The target is a transglutaminase superfamily protein from Mucilaginibacter.

Target sequence: MEELLVFIIKVRKAFEQDDVKGSYVGFHDFPRGSCMDASILLGVLLEERLFGNYQLISAWNDLESHSHAWLENETHIIDVTADQFVTWPVQSLILEKTALPQHYAKFDILWREPVFQHRAVPDLGYYTALNLVKNAVFFNQF

Starting minibinder sequence: MLEELRELLERHSRVAFKAFEAAKDRPDYEITLYELGPGYGAIRIRRKDGSPDDELPDHFDRFRVER

Predicted structure:
């Protein structure tokens, strides 16, 4: 678990770099408007590093007109863009499903699908960002 | 034009459809379509000036377009 959190933090820091944000239109304003694509990219890396297979969650809050996406497995969720919501309290990037903060309960889950079904994005900008994140996480010191 | 986009999103992405419906009558928002490759599209919905809006946050979503 500690190794997982360290890995996720490294990936989060890579998304904050200007080269990654400049490579793919979905990451320009990271963490804003990036929840889906950031979760997919992270989920692909988690599977490659043998941390396990995750479901991608797409959700909608009708009351506040908010879309959100995150990763989920049998025991926890990983939400790498939760801080895009200024009204949410500061939270860990990994949350146990048995003790989720109340603000997740406001979302209707629209679908959940294995991350690997979304890994093939036919866009050069996305693959450039993917490679930049991999280089930052596997070769750089943070 | 907007109705054709609405019908496209309704068929192919529930979350994008909901975001579009929330933003379509907001003149301070821009709606941009992207072509990502064979059978894929994306939509971005954001304030034209780039400022944040807690009532309708930035939305970017990709979706498969099937016949």
């Amino acid at each position: 678990m500690e190794e997982l959190l360290v890995f996720i933090i490294k990936v989060r820091k890579a998304f904050e770099q200007d080269d990654v944000k400049g490579s793919y239109v979905g990451f320009h304003d990271f963490p804003r408007g990036s929840c889906m694509d950031a979760s997919i990219l992270l989920g692909v890396l988690l599977e490659e590093r043998l941390f396990g297979n995750y479901q991608l969650i797409s959700a909608w809050n009708d009351l506040e007109s908010h879309s959100h996406a995150w990763l989920e497995n049998e025991t926890h969720i990983i939400d790498v863009t939760a801080d895009q919501f200024v009204t949410w309290p500061v939270q860990s990037l990994i949350l146990e499903k048995t003790a989720l903060p109340q603000h997740y309960a406001k979302f209707d889950i629209l679908w959940r699908e294995p991350v690997f079904q979304h890994r093939a994005v036919p866009d050069l900008g996305y693959y450039t960002a993917l490679n930049l994140v991999k280089n930052a996480v596997f070769f750089n010191q943070f | 034009m907007l109705e054709e986009l609405r019908e496209l999103l309704e068929r192919h992405s529930r979350v994008a459809f909901k975001a579009f419906e929330a933003a379509k009558d907001r003149p301070d928002y821009e709606i941009t379509l992207y072509e990502l490759g064979p059978g894929y599209g994306a939509i971005r919905i954001r304030r034209k000036d780039g400022s944040p809006d807690d009532e309708l946050p930035d939305h970017f979503d990709r979706f498969r377009v099937e016949r």

Every structure and outcome described here reflects a computed prediction of the interface, and none was measured in a laboratory.

## Step 1: Positions 14, 34 and 61

The starting design served as the template, the best design so far and the basis for comparison. With the replacements R14N, Y34M and D61Y, the binder ranked about the same. N14 still touched target L110, M34 lost the tyrosine's contact with target V25, and Y61 gained a hydrogen bond to target S67 as binder H59 lost its own. Gains and losses may have cancelled, and the template was kept.

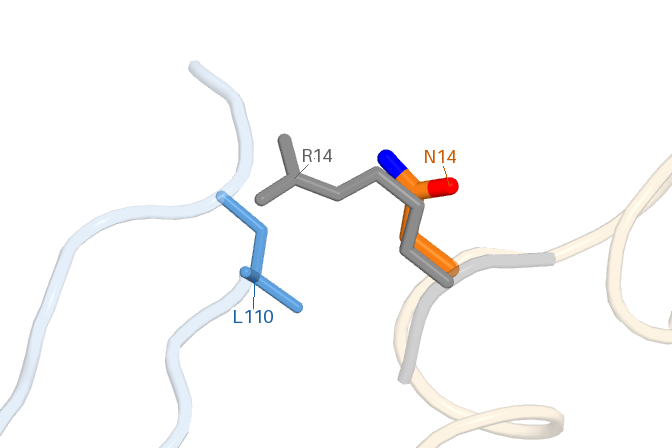
R14N beside target L110, with the old side chain in gray, the new one in orange and the target in blue. Only one of the repeated predictions is pictured each time, with dashes for its possible hydrogen bonds; some don't hold up in repeat predictions, and the text doesn't count them.

## Step 2: Positions 18, 19 and 62

The combination K18H, A19G and R62M ranked worse and was dropped. In the template, K18 and A19 lay against target W60, while K18 and R62 formed salt bridges with target D62 and D37, respectively. The variant could not be placed reliably, so its contacts were unknown. Losing both charge pairs was a plausible cause, as was putting flexible glycine in a helix.

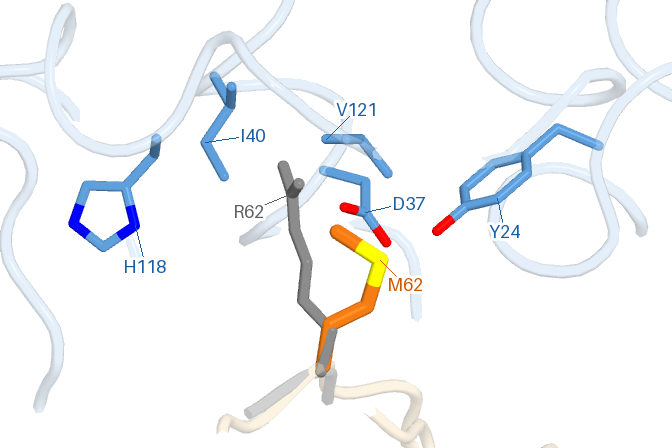
R62M overlaid on the template's pose, near target D37, H118 and V121.

## Step 3: Positions 18, 19, 44 and 53

A variant carrying K18A, A19I, R44K and D53S was predicted to bind more tightly and became the template. In the binder's second helix, A18 gave up the salt bridge to target D62, but I19 offered more nonpolar surface to the indole ring of target W60. On the second strand, K44 kept the hydrogen bond to the backbone of target V25 and added a salt bridge with target D29. Position 53 made no lasting contact before or after. No single replacement could be credited.

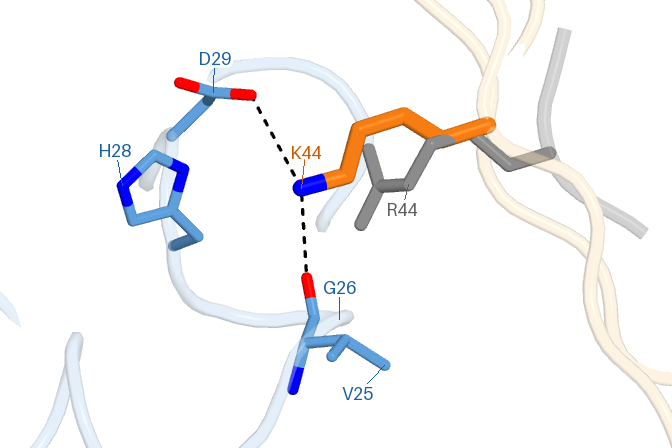
R44K with target V25, G26, H28 and D29.

## Step 4: Positions 43 and 54

Adding I43V and D54K gave a design that ranked better, and both were carried forward. The contacts did not explain why. Position 43 made no stable contact in either form. In the binder's loop, D54 had hydrogen-bonded to target H66, V86 and T87, whereas K54 merely rested against T87.

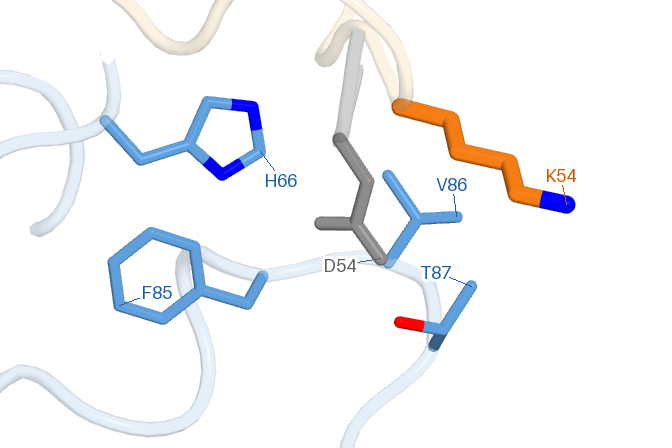
D54K with target H66, F85, V86 and T87.

## Step 5: Positions 19, 34 and 36

With I19L, Y34L and L36F, predicted binding was far weaker, and the template stood. Binder I19 had touched target W60, while Y34 and L36, on the first strand, had met target V25 and D123. No dependable complex emerged for the variant. All the new side chains were hydrophobic, which suggested that shape mattered at one or more of these sites.

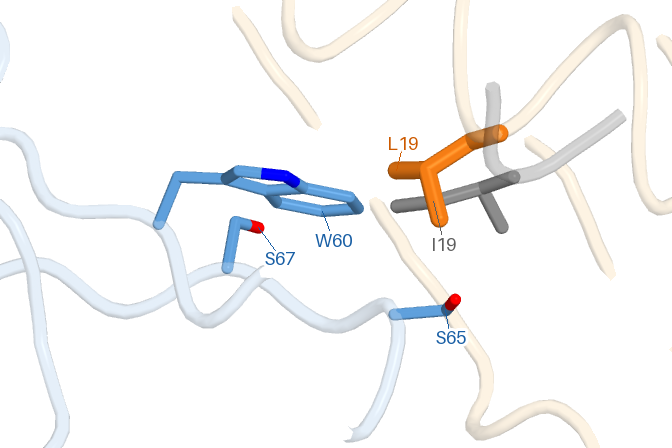
I19L with target W60, S65 and S67.

## Step 6: Positions 55, 58 and 60

The set E55S, D58E and F60T ranked far worse and was discarded. In the template, the F60 ring lay across target Y24, V25, G26 and G33, D58 paired with target R32, and the E55 backbone bonded to target H66. The variant's placement was uncertain. Glycines leave backbone exposed for a flat ring to cover, so the much smaller threonine may have left a gap, although lengthening D58 could also have disturbed its salt bridge.

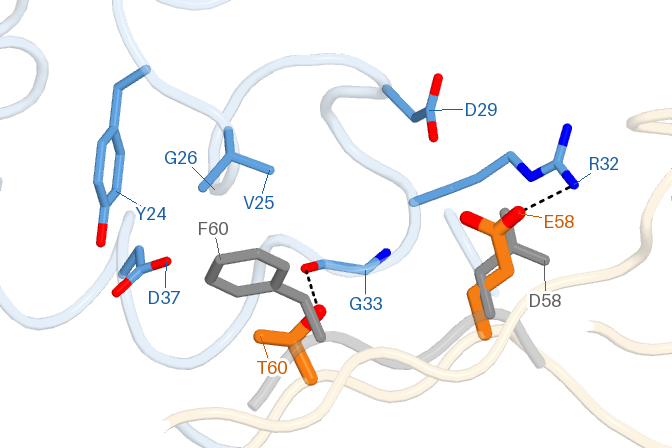
F60T and D58E with target Y24, V25, G26, R32 and G33.

## Step 7: Positions 44, 58 and 60

The binder bearing K44L, D58S and F60E was predicted to bind far more weakly and was not kept. Its position on the target was unresolved. Leucine and serine could not reproduce the salt bridges from K44 to target D29 and from D58 to target R32. Glutamate also put a charge where a nonpolar ring had covered target V25 and its neighbors. Any of these might have been costly.

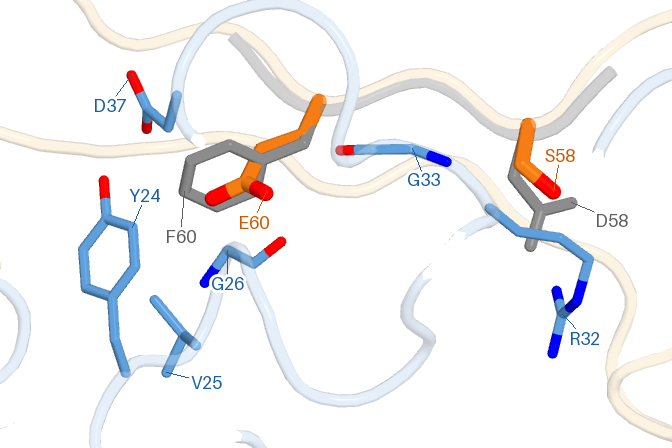
F60E and D58S overlaid on the template's pose, near target Y24, V25, R32 and D37.

## Step 8: Positions 15, 46 and 58

Together, V15M, R46K and D58K ranked far worse, leaving the template unchanged. Binder V15 had touched target W60, while R46 and D58 had formed complementary pairs with target D29 and R32. No trustworthy new contacts were available. Reversing the charge at 58 probably turned attraction to R32 into repulsion, but that replacement was not tested alone.

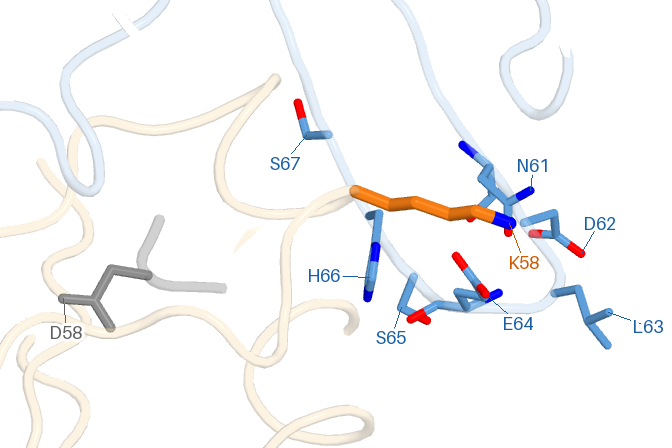
D58K overlaid on the template's pose, with target residues N61 through S67.

## Step 9: Positions 55 and 62

The pair E55D and R62N also ranked far worse and was set aside. The variant had no reliable binding mode. Binder R62 had reached along target V121 and P122 and paired with target D37, which short, neutral asparagine was poorly suited to do. E55 had bonded to target H66 through its backbone, which aspartate shares, so R62N seemed the likelier cause.

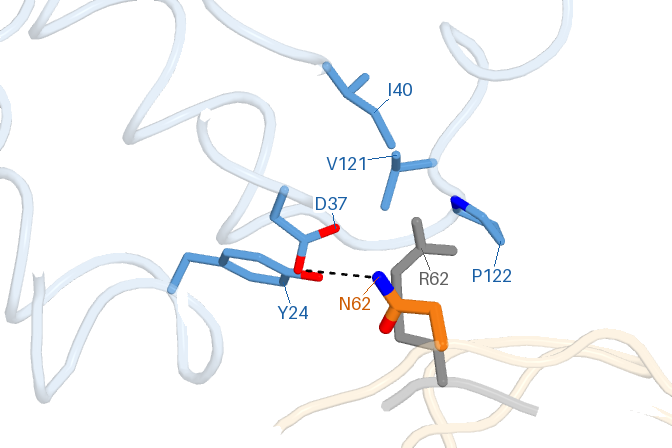
R62N with target D37, V121 and P122.

## Step 10: Positions 44 and 57

After K44L and P57W, the binder was expected to bind far more weakly, and neither replacement was retained. The modelled complex was too uncertain to interpret. Leucine lacked the amino group that had linked K44 to target D29 and the V25 backbone. Tryptophan replaced a compact proline nestled against target H66 and F85, and may have crowded that site or loosened the binder's loop.

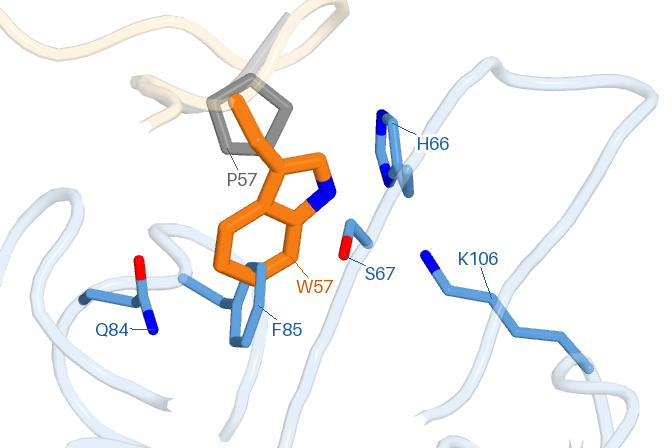
P57W overlaid on the template's pose, near target H66, Q84 and F85.

## Step 11: Positions 36, 55 and 59

A design with L36E, E55M and H59Q ranked far worse, so the template remained. Binder L36 had leaned on target D123 and the E55 backbone had bonded to target H66, while H59 only grazed the target. The variant found no convincing placement. One reasonable inference was that glutamate at 36 was repelled by the carboxylate of D123.

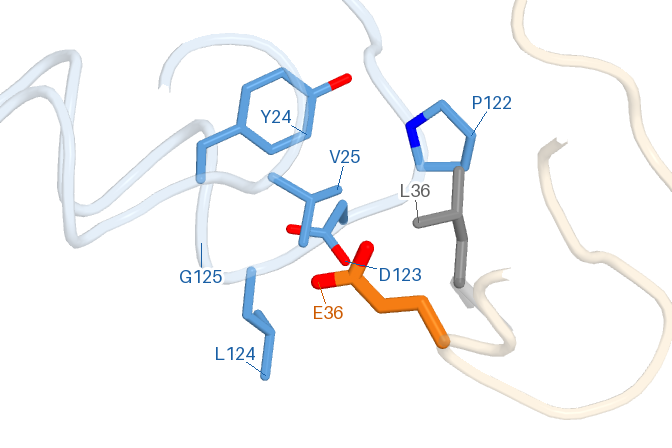
L36E overlaid on the template's pose, near target V25, P122 and D123.

## Step 12: Positions 11, 15 and 41

Introducing R11K, V15I and G41K led to tighter predicted binding, and this design became the template. V15 had touched target W60, and isoleucine, larger by one carbon, reached target L110 as well. Binder I19 also gained contact with target S65, and R62 settled against its salt-bridge partner, target D37. Fuller coverage of the nonpolar patch was a plausible explanation. Neither lysine contacted the target steadily, though indirect contributions remained possible.

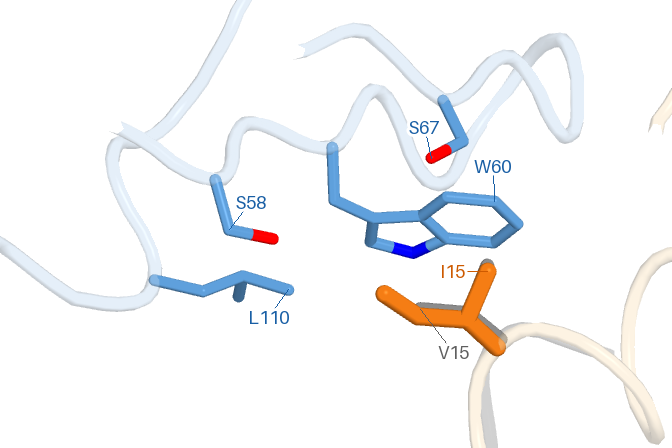
V15I with target S58, W60, S67 and L110.

## Step 13: Positions 44, 56 and 62

The replacements K44N, L56Y and R62E ranked far worse and were dropped. No reliable complex was obtained. Asparagine removed the charge that had paired with target D29, and glutamate put an acid where R62 had met target D37, so mismatched charge was a likely cause. L56 had only skimmed target E64, S65 and H66, and the effect of enlarging it was unclear.

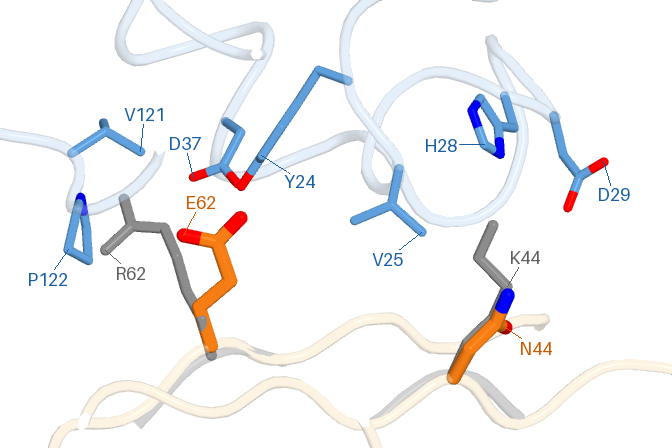
R62E and K44N overlaid on the template's pose, near target V25, D29 and D37.

## Step 14: Positions 13, 18 and 55

With S13A, A18K and E55D, the ranking was essentially unchanged, and the template was kept. K18 restored the salt bridge to target D62 without an evident net benefit, while binder I19 lost contact with target S65. Position 13 still had no steady contact. D55 preserved the backbone hydrogen bond to target H66, strengthening the inference that R62N had been the damaging replacement in step 9.

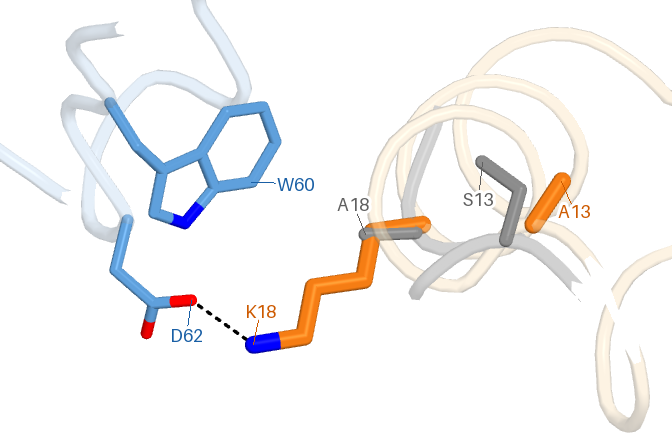
A18K and S13A, with target W60 and D62.

## Step 15: Positions 37, 40, 54 and 58

Combining G37S, Y40L, K54D and D58N gave far weaker predicted binding, and none was carried forward. Target P122 had formed a backbone hydrogen bond with binder G37 and rested against binder Y40. The variant could not be positioned with confidence, but it may have disturbed both contacts, and neutral N58 could not form a salt bridge with target R32. K54D, beside target V86 and T87, only restored a residue that earlier templates had accommodated.

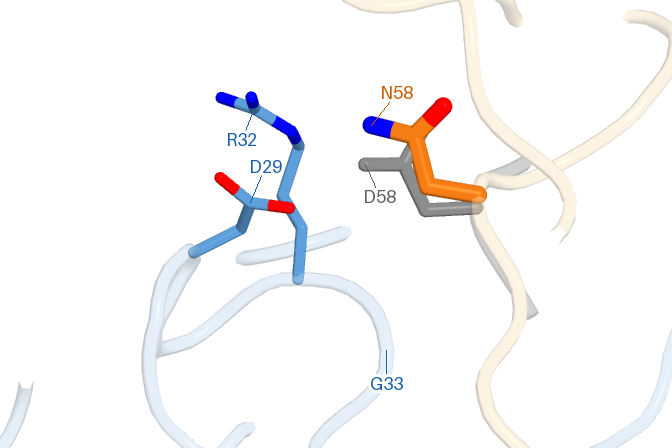
D58N overlaid on the template's pose, near target D29, R32 and G33.

## Step 16: Positions 19, 22, 45 and 59

The variant with I19A, A22R, I45F and H59F ranked worse and was not adopted. Whereas I19 had pressed against target W60 and S65, alanine scarcely reached W60. R22 gained a hydrogen bond to the backbone of target E64, but binder E55 lost its bond to target H66. Positions 45 and 59 made little or no contact in either design. The new polar interaction apparently did not offset the losses.

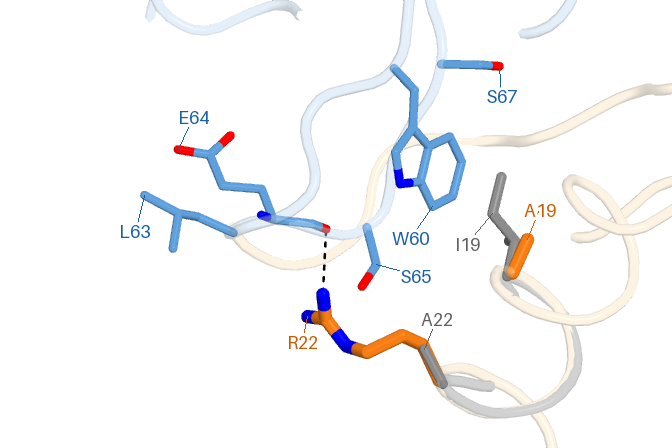
I19A and A22R with target W60, E64 and S65.

## Step 17: Positions 11, 18, 19 and 58

With K11R, A18K, I19D and D58S, the binder was predicted to bind far more weakly, and the template stood. D19 hydrogen-bonded to target S67 instead of covering target W60, and binder I15 lost W60 too. S58 still touched target R32 but had no salt bridge. R11 made no steady contact, and K18, still against W60, had been tolerated in step 14. The replacements at 19 and 58 were therefore the stronger suspects.

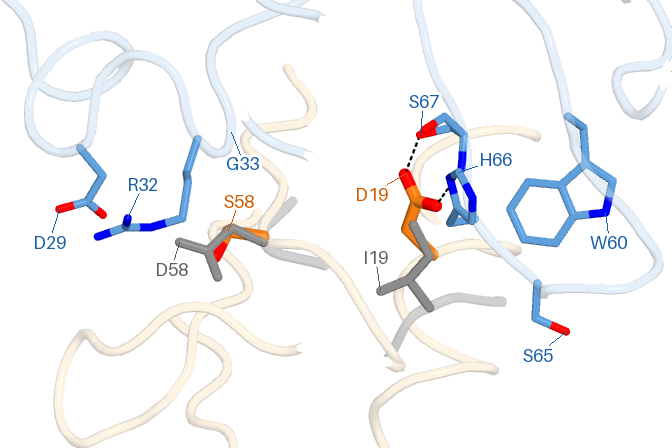
D58S and I19D with target R32, W60, S65 and S67.

## Step 18: Positions 22, 36, 52 and 58

The set A22G, L36V, P52A and D58N ranked far worse and was discarded. Its arrangement on the target was uncertain. In the template, L36 met target D123, P52 met target V86, and D58 paired with target R32, while A22 lightly brushed target S65. Losing the charge at 58 again offered an explanation, although smaller side chains and a more flexible helix and loop could also have contributed.

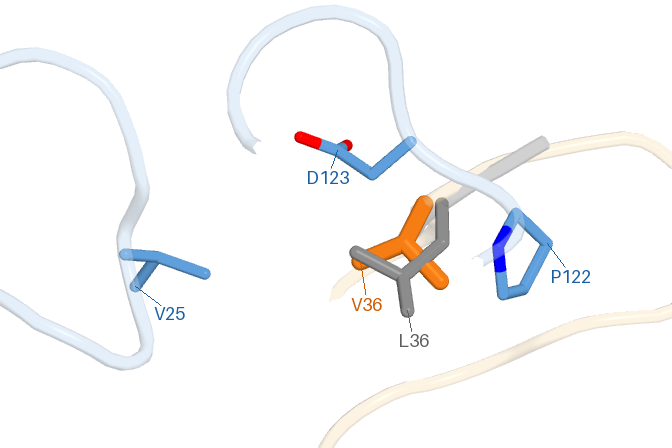
L36V overlaid on the template's pose, near target V25, P122 and D123.

## The resulting design

The best design was the template from step 12, which carried R11K, V15I, K18A, A19I, G41K, I43V, R44K, D53S and D54K. It ranked far better than the starting design, and its interface was predicted with confidence.

Final sequence: MLEELRELLEKHSRIAFAIFEAAKDRPDYEITLYELGPGYKAVKIRRKDGSPSKELPDHFDRFRVER

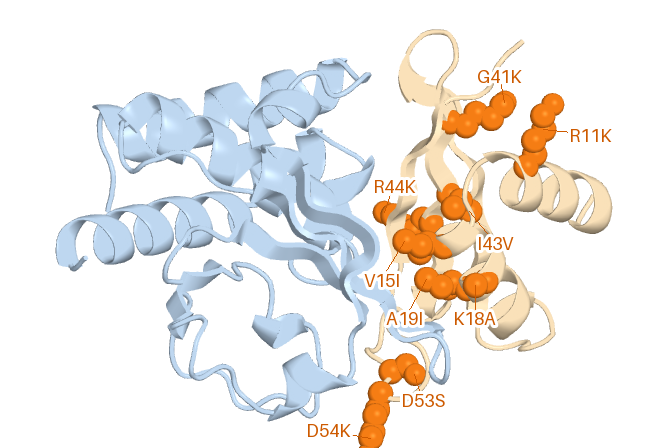
The final complex, with the target in pale blue, the binder in pale orange and the side chains that differ from the start as orange spheres.

## What the predictions favored

Because replacements always came in groups, the preferences at individual positions remained inferences. On the binder's second helix, the predictions favored branched nonpolar side chains, I15 and I19, over the target patch formed by W60 and L110. Position 18 accepted either alanine or lysine.

Elsewhere they favored matched charges: binder K44 and R46 facing target D29, binder D58 facing target R32, and the long, positive R62 reaching target D37. The best design also kept aromatic F60 over target Y24, V25, G26 and G33, with binder Y34 against V25 and binder L36 against target D123. Binder G37 and Y40 held target P122, while the E55 backbone and compact P57 met target H66.

Every variant that replaced L36, D58, F60 or R62, or removed the positive charge at 44, ranked worse or far worse. The predictions also argued against a small or acidic side chain at 19, and against giving up nonpolar coverage of target W60 for a new hydrogen bond.